Substitutions in an antibody Fv directed at a VbhA family antitoxin

The target, an antitoxin VbhA family protein from Paenibacillus: MMGNHFEEMEKKRLEQNRKKQQDKETDAVRAVNNAKASLEIDGMKVSEETEAIMLKYAKGELTEQQVLELIKPKPGKTD

The starting Fv: VH: EVQLLESGGGLEQPGGSLRLSCVVSGFSISSVSMNWVRQAPGKGLEWVAIISKDGSKKYHADSVKGRFTISRDDSKNTLFLQMNNLRAEDTAVYYCTTTLRTEGKTAENFWGQGTLVTVSS VL: DIVMTQSPLSLPVSPGEPASISCRSTQSLQIIIMNLLDWYLQKPGQSPQLLIYLASKRFSGVPDRFSGSGSGTYFTLKISRVEAEDFGVYYCVQTFYPQRTFGQGTKLEIK

A model of the two together, with the target as the first chain:
């Protein structure tokens, strides 16, 4: 009897957490798509690699320092 | 010398139409996205519309969506704004301008001098 | 829509003094380390001219007394020593979406 109450409470917490994560991911994808459109209309190229980095950062899966290491300028690149 | 010259402004009645042109010289518009930005008398800047350099994407401010249409003719180096169903709040100076373009180490951004549109009974 | 709010709307200043103008957005304008915000100056009777792009980069020919800073939702334009040619209306604009939005403007005027 007491174990059922704890299991029910934990199930509700997991469902709320799952919904919050799904909402965060949807918002991140929308923001990245809009920003990509704006960058491209300004003449900037957004590679698939760059887009993936943008998405991971918007989701909170990368730190700012990890992003800086991934986007370091390569020979021949400009602003 | 780069020059952006807007024309086609004037006095119109509510519900009327105007077509603005921006003829560009000294610079090929095919290499850049183009905007219309307006400024009501004594007021701030308001973005109106943008068209991509290949013309495939067009965006309009909500205040003009469905009434105004941005377009370009790169063979004539000319930007257009078709303005339909005009309202008093459309009264403004209309500027054409480029997006920021970076080539090599130099950034470029050009504005015209504007054309006045007055919508009044 | 992203709303851009400038402060102050009017900034009286004497030549030789510093000036600071702020711009706040209702959403983050940051993509990774880039901040998609530009600053323009409109001098009396003239078309707008670009000063700063990507929040902090000076446009060609802009004196180094102009500097931009900030990230996310809050940005600042500073003039270290205001000169006579700097008076006019300053605008921020977000370029995070293709649908651009300007701030309402800050009039820098002689005290």
């Amino acid at each position: 009897m007491m174990g059922n109450h704890f299991e029910e409470m934990e199930k509700k917490r997991l469902e709320q957490n799952r919904k919050k994560q799904q909402d965060k991911e949807t918002d991140a994808v929308r923001a990245v798509n809009n920003a990509k459109a704006s960058l491209e209309i300004d003449g900037m190229k957004v590679s698939e690699e760059t887009e993936a980095i943008m998405l991971k950062y918007a989701k909170g899966e990368l730190t700012e320092q990890q992003v800086l290491e991934l986007i370091k300028p390569k020979p021949g690149k400009t602003d | 010398e780069v020059q952006l010259l807007e024309s086609g402004g004037g006095l119109e009645q509510p519900g009327g139409s105007l077509r603005l042109s921006c003829v560009v010289s000294g610079f090929s518009i095919s290499s850049v996205s183009m905007n219309w930005v307006r400024q009501a008398p004594g007021k701030g800047l308001e973005w109106v519309a943008i068209i991509s350099k290949d013309g495939s994407k067009k965006y309009h401010a909500d205040s003009v969506k469905g009434r105004f249409t941005i377009s370009r003719d790169d063979s004539k180096n000319t930007l257009f704004l078709q303005m339909n169903n005009l309202r008093a709040e459309d009264t403004a100076v209309y500027y054409c301008t480029t997006t920021l373009r970076t080539e090599g180490k130099t950034a470029e951004n050009f504005w015209g001098q504007g054309t006045l549109v007055t919508v009044s009974s | 829509d992203i709303v851009m709010t400038q402060s102050p709307l009017s900034l009286p200043v004497s030549p030789g003094e510093p000036a600071s103008i702020s711009c706040r957005s209702t959403q983050s304008l940051q993509i990774i380390i880039m901040n998609l915000l530009d600053w323009y100056l409109q001098k009396p009777g003239q078309s707008p001219q670009l000063l700063i792009y990507l929040a902090s980069k000076r446009f060609s020919g802009v004196p180094d007394r102009f500097s931009g800073s900030g990230s996310g939702t809050y940005f600042t334009l500073k003039i270290s020593r205001v000169e006579a040619e700097d008076f006019g209306v300053y605008y921020c604009v977000q370029t995070f979406y293709p649908q651009r939005t300007f701030g309402q403007g800050t009039k820098l005027e002689i005290k």

All structures and binding outcomes here were computed, and none came from an experiment. HC and LC mark the antibody's heavy and light chains, each numbered sequentially, and residues without a prefix belong to the target.

The site was largely helical. HC S33, I50, S52 and Y59 surrounded target I41. LC CDR-L3 lay along N34, A35, A37 and S38, with LC R100 reaching S38 and D42, while CDR-L1 covered a hydrophobic patch including L39, M54, V67 and L68. Each mutant was built on and compared with the reference, the best design up to that point.

1. For HC S52->K, the prediction was unchanged binding. Lysine in this CDR-H2 position lay against target I41, as serine had. Its aliphatic stem could presumably supply that contact, while its charge found no partner. The starting design remained the reference.

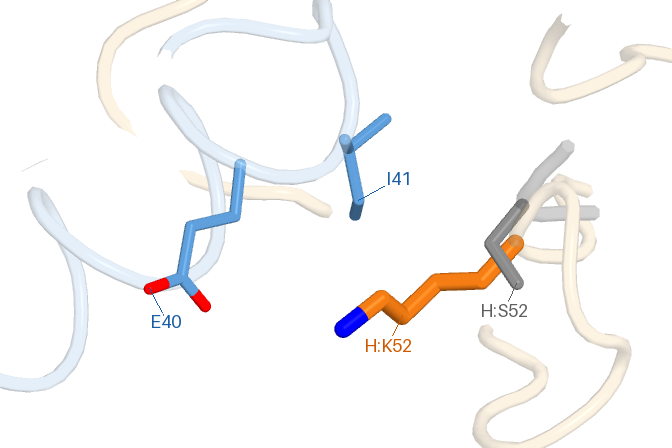
HC S52->K near target E40 and I41, with the old side chain in gray, the new one in orange and target residues in blue. The close-ups each come from a single predicted structure, whose polar contacts are dashed; the text follows the consensus of the predictions, so the two can differ.

2. With HC S33->D + HC L100->V + LC R100->K, the Fv was predicted to bind more loosely. HC S33 had hydrogen-bonded to the I41 backbone, HC L100 had grazed D42, and LC R100 had made a hydrogen bond to S38 and a salt bridge to D42. The mutant could not be placed reliably and was dropped. Aspartate near D42 and a shorter basic side chain were both plausible liabilities.

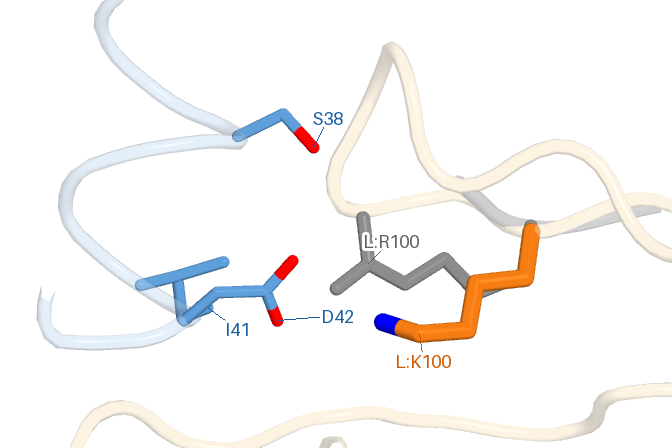
LC R100->K, overlaid on the earlier design's pose, with target S38, I41 and D42.

3. Predicted affinity after LC I31->N + LC P98->F stood below that of the reference, and neither substitution was kept. LC I31 had rested on A35, L39 and M54, and LC P98 on A37 and S38. No dependable pose emerged, but a polar amide would suit the hydrophobic patch poorly, and phenylalanine might crowd the helix.

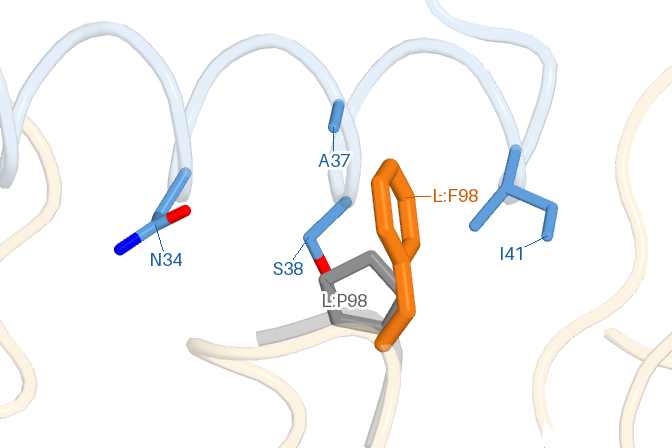
LC P98->F, overlaid on the earlier design's pose, with target N34, A37, S38 and I41.

4. In the HC S33->N + LC I31->M mutant, modelled recognition of the target was poorer. Asparagine may have been too large to reproduce the serine's bond to the I41 backbone, or flexible methionine may have fitted A35, L39 and M54 less well than isoleucine. The pose was too uncertain to tell, and the reference stayed.

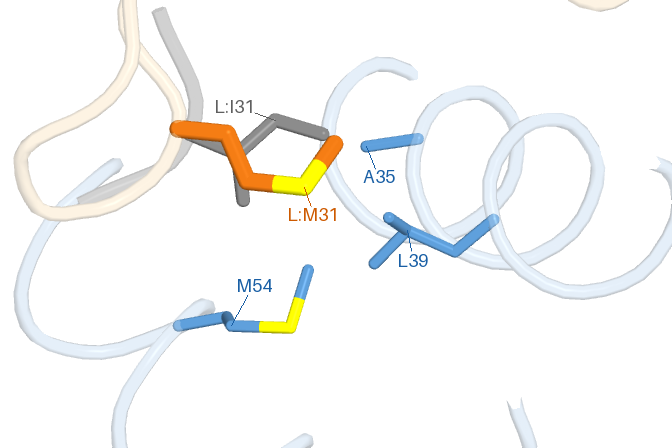
LC I31->M with target A35, L39 and M54.

5. The HC T99->S substitution left predicted affinity about the same. Both residues at this CDR-H3 position only brushed I41 and D42, so the threonine methyl group apparently contributed little. The substitution was not retained.

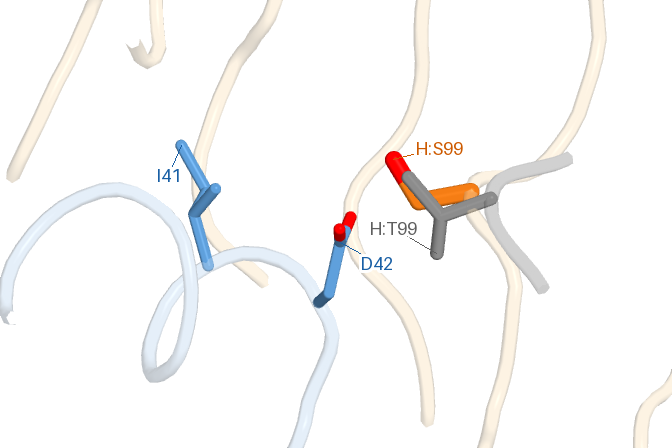
HC T99->S with target I41 and D42.

6. For LC I33->W, the calculation indicated no real change in binding. Isoleucine in this CDR-L1 position had lain against L68. Tryptophan offered more hydrophobic surface, but without a trustworthy pose there was no evidence that the target could use it. Isoleucine stayed.

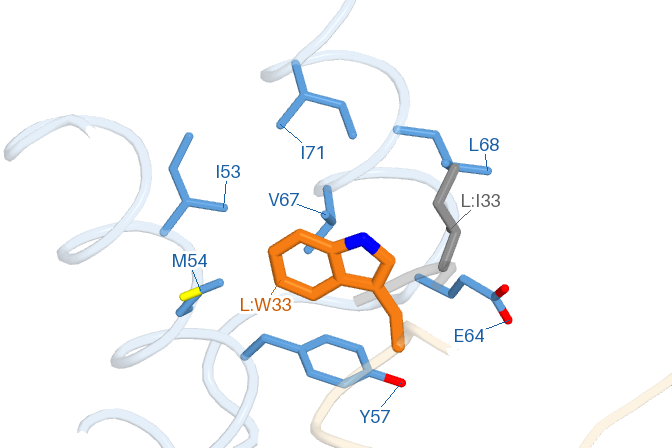
LC I33->W with target I53, M54, Y57, E64, V67, L68 and I71.

7. With LC I32->V, the Fv was expected to bind about as well as the reference, which was retained. Isoleucine had contacted M54 and V67. Valine kept the branched, nonpolar character with one carbon fewer, which may explain the tie, although its own contacts could not be established.

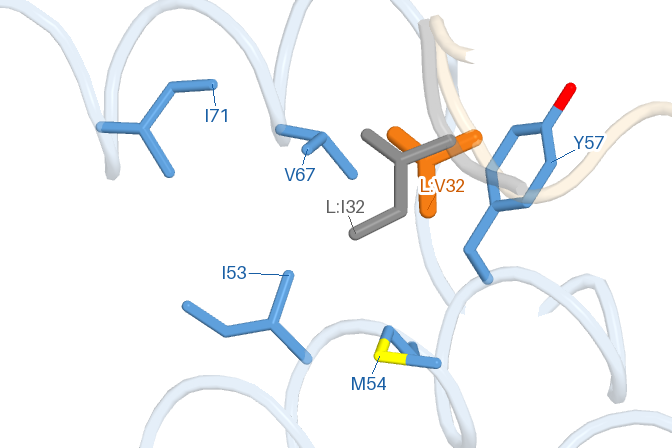
LC I32->V with target I53, M54, Y57, V67 and I71.

8. Predicted affinity after HC S33->V + HC S52->L fell below that of the reference. Both serines had touched I41, and the mutant, which had no reliable pose, was discarded. Since HC position 52 had tolerated lysine, suspicion fell more on position 33, where valine offered no hydroxyl to the target backbone. The pair did not prove this.

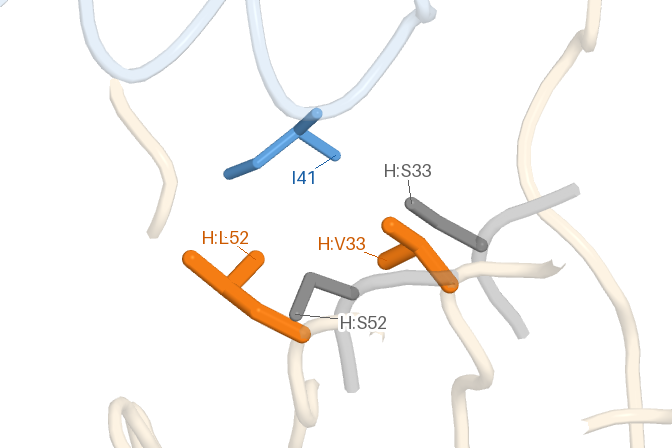
HC S33->V + HC S52->L with target I41.

9. In the LC Y97->A mutant, computed recognition roughly equalled that of the reference. The CDR-L3 tyrosine had leaned on N34, and the small effect of removing its ring suggested a peripheral contact. The mutant's placement was uncertain, however, and tyrosine was kept.

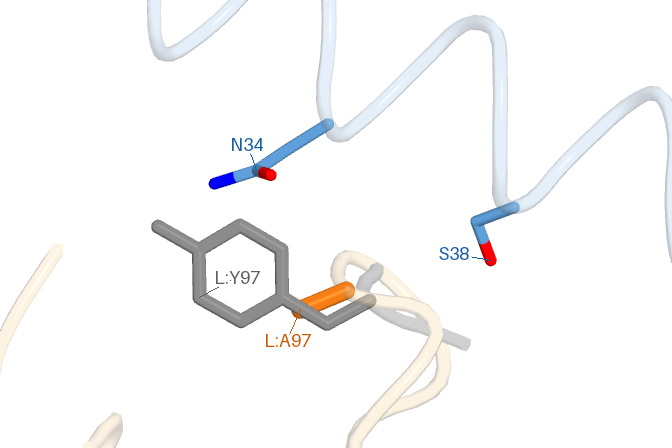
LC Y97->A with target N34 and S38.

10. The LC F96->L + LC Y97->E + LC R100->S combination compromised predicted affinity and was rejected. It removed the aromatic rings that had met A35 and N34, along with the arginine that had engaged S38 and D42. No pose was well supported. Serine could not form the salt bridge, but its share of the loss was unresolved.

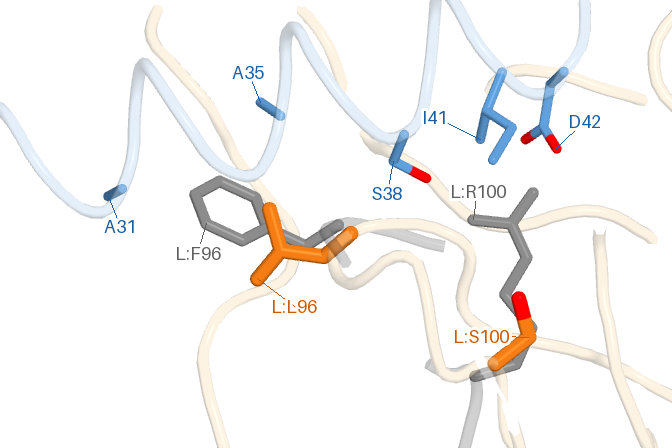
LC F96->L + LC R100->S with target A31, A35, S38, I41 and D42.

11. For LC M34->H + LC Y97->R + LC P98->Q, the prediction was essentially unaltered binding. Histidine met M44, whereas methionine had met L39. Arginine left N34 and only skimmed S38, and glutamine kept the proline's contact with A37 but not with S38. Target S38 lost its hydrogen bonds to LC T95 and R100 and gained one to the LC F96 backbone, while LC I31 left M54. The interface appeared to have rearranged without net benefit, so the reference stood.

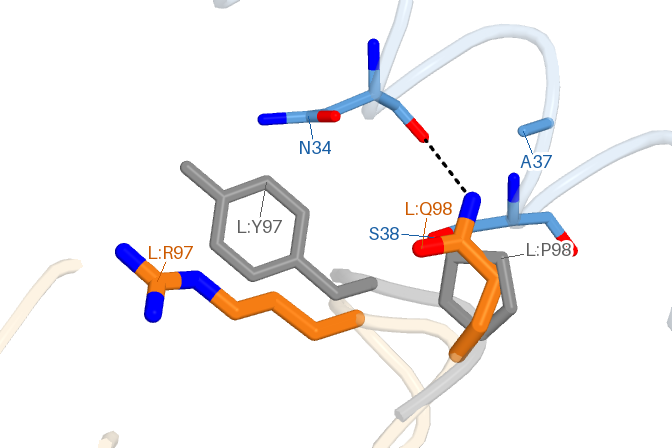
LC P98->Q + LC Y97->R with target N34, A37 and S38.

12. With HC Y59->E + HC G104->N + LC P98->Y, the Fv was predicted to bind more weakly. HC G104 had made no lasting contact, but glutamate replaced a ring lying on hydrophobic I41, and tyrosine put bulk where LC P98 had approached A37 and S38. Either could have been costly, though the lack of a credible pose left this open. None was adopted.

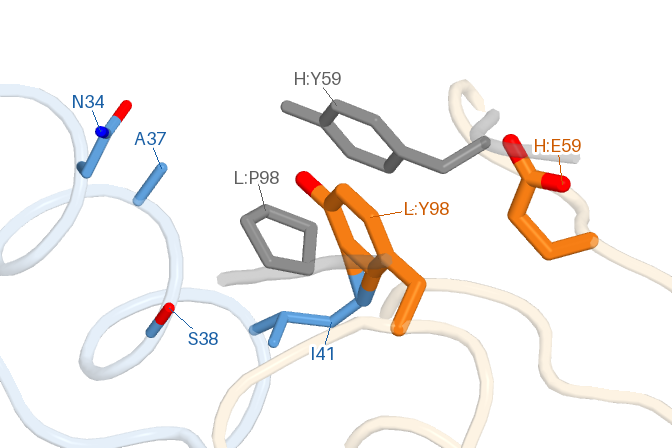
LC P98->Y + HC Y59->E with target N34, A37, S38 and I41.

13. Predicted affinity after HC L100->D + LC I32->T + LC R100->Q stood far above that of the reference. Threonine kept the contacts with M54 and V67 and added I53 and Y57, while nearby LC Q30 gained a hydrogen bond to E64. Aspartate, like leucine, scarcely reached D42. Glutamine gave up the arginine's bonds to S38 and D42, but HC R101 now lay against D42 and formed a salt bridge with it. A better seating of CDR-L1 and a replacement partner for D42 may both have helped, although credit could not be divided here. This mutant became the reference.

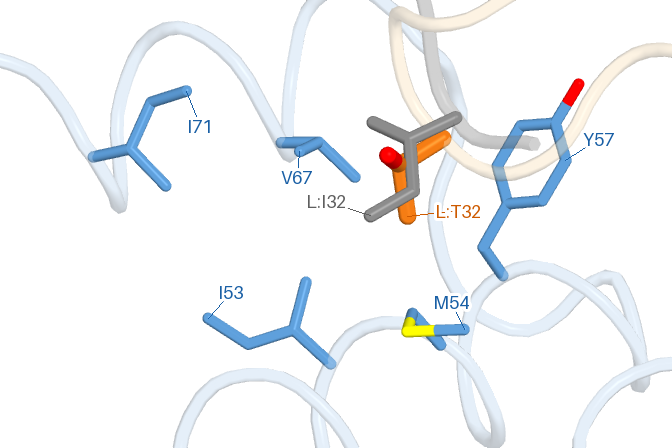
LC I32->T with target I53, M54, Y57, V67 and I71.

14. In the HC Y59->W + HC E103->D + LC Y97->D mutant, predicted recognition was poorer than in the new reference. Tryptophan retained I41 and added A37. However, HC D103 lost the glutamate's faint contact with G43, and LC D97 only grazed N34 and S38, where tyrosine had rested on N34. These small shifts did not clearly explain the decline, and the mutant was set aside.

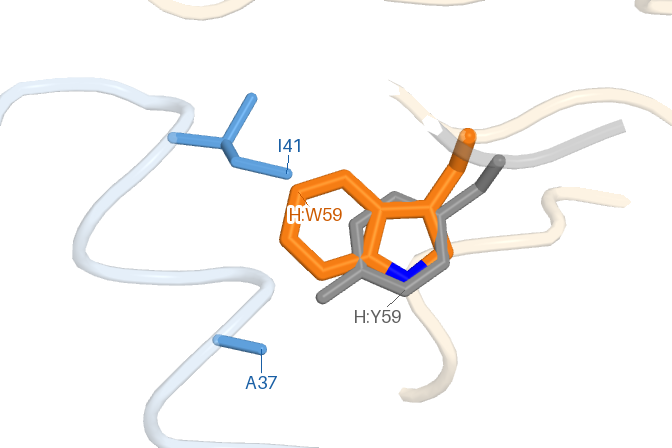
HC Y59->W with target A37 and I41.

15. The HC V32->A + LC M34->L pair boosted predicted affinity, and both were carried forward. Neither residue at HC position 32, in CDR-H1, held a steady target contact. LC L34 lay on target L39, as methionine had. Less flexible leucine might have packed at a lower entropic cost, or alanine might have acted indirectly through its loop, but the contacts did not reveal the cause.

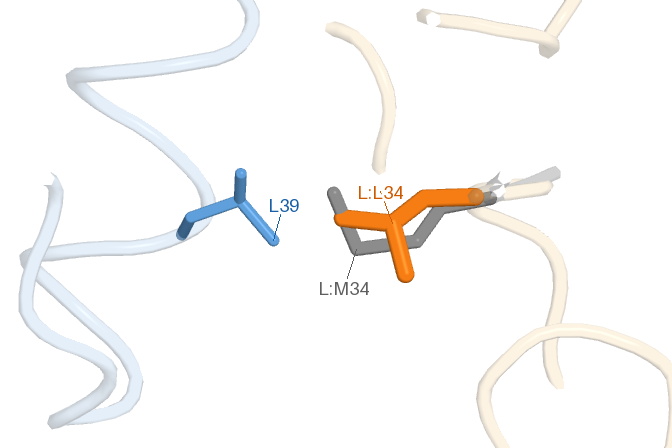
LC M34->L with target L39.

16. For LC Q100->R, the prediction was enhanced binding. Glutamine had made no stable contact, whereas the restored arginine hydrogen-bonded to S38 and formed a salt bridge with D42, roles suited to its long, positively charged side chain. HC T99 also closed on D42, and LC P98 on N34. This reversion suggested that mutant 13 had improved despite losing the arginine. The mutant became the reference.

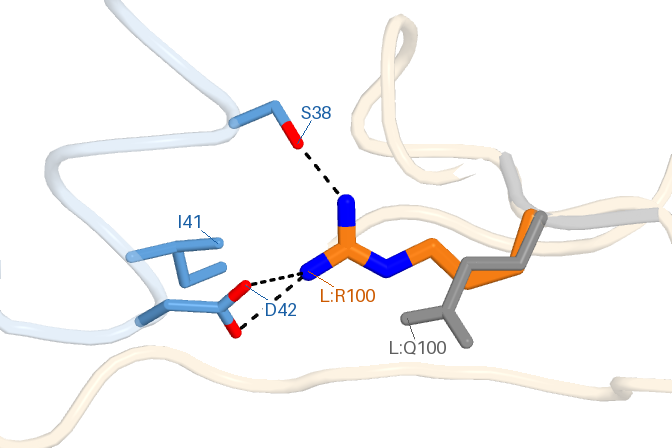
LC Q100->R with target S38, I41 and D42.

17. With LC T32->V, the Fv was predicted to bind far more loosely. Threonine had contacted I53, M54, Y57 and V67, whereas valine met only I71. Contacts of LC Q30 with Y57, LC I33 with L68 and LC F96 with A31 also disappeared. Valine resembles threonine in shape but has a methyl in place of the hydroxyl, so that hydroxyl probably helped to position CDR-L1, although no hydrogen bond from it to the target was identified. This fitted mutant 7, in which exchanging one nonpolar residue for another changed little. Threonine was retained.

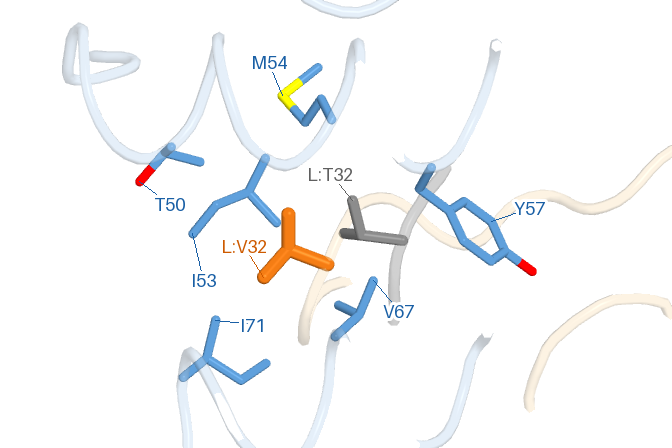
LC T32->V with target T50, I53, M54, Y57, V67 and I71.

The best design overall was mutant 16, which differed from the start by HC V32->A + HC L100->D + LC I32->T + LC M34->L. It had a confidently modelled interface and was predicted to bind far better than the starting Fv.

Its sequence: VH: EVQLLESGGGLEQPGGSLRLSCVVSGFSISSASMNWVRQAPGKGLEWVAIISKDGSKKYHADSVKGRFTISRDDSKNTLFLQMNNLRAEDTAVYYCTTTDRTEGKTAENFWGQGTLVTVSS VL: DIVMTQSPLSLPVSPGEPASISCRSTQSLQITILNLLDWYLQKPGQSPQLLIYLASKRFSGVPDRFSGSGSGTYFTLKISRVEAEDFGVYYCVQTFYPQRTFGQGTKLEIK

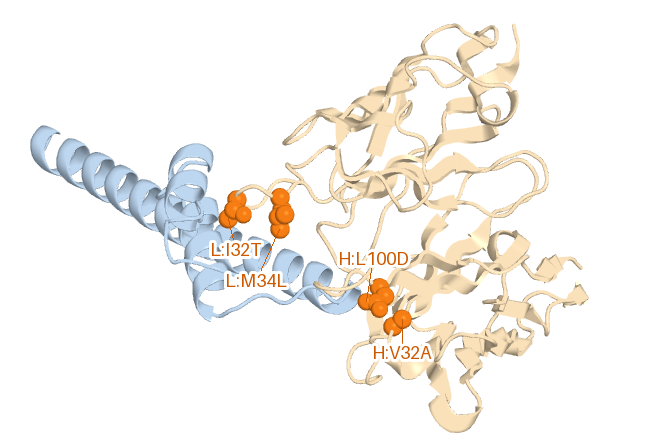
The final complex, with the target in pale blue, the Fv in pale orange and side chains that differ from the start as orange spheres.

For this target, the predictions most clearly favored threonine at LC position 32, against I53, M54, Y57 and V67, and arginine at LC position 100, engaging S38 and D42. Each was supported by a single substitution. Around the threonine, the best design used aliphatic LC I31, I33, L34 and L36 to cover A35, L39, M54, L68 and I71, with polar LC Q30 bonding to E64. LC F96 covered A31 and A35, and the LC T95 backbone bonded to S38. On the heavy chain, small, hydroxyl-bearing HC S33 bonded to the I41 backbone, HC I50 and Y59 supplied nonpolar surface for I41, and HC R101 met D42 and M44.

The predictions argued most strongly against valine in place of LC T32. More tentatively, because these changes came only in combinations, they disfavored replacing HC S33, HC Y59 or LC I31, or putting an aromatic ring at LC position 98. HC positions 52 and 99 and LC positions 33 and 97 tolerated the single substitutions tried, but offered no predicted gain.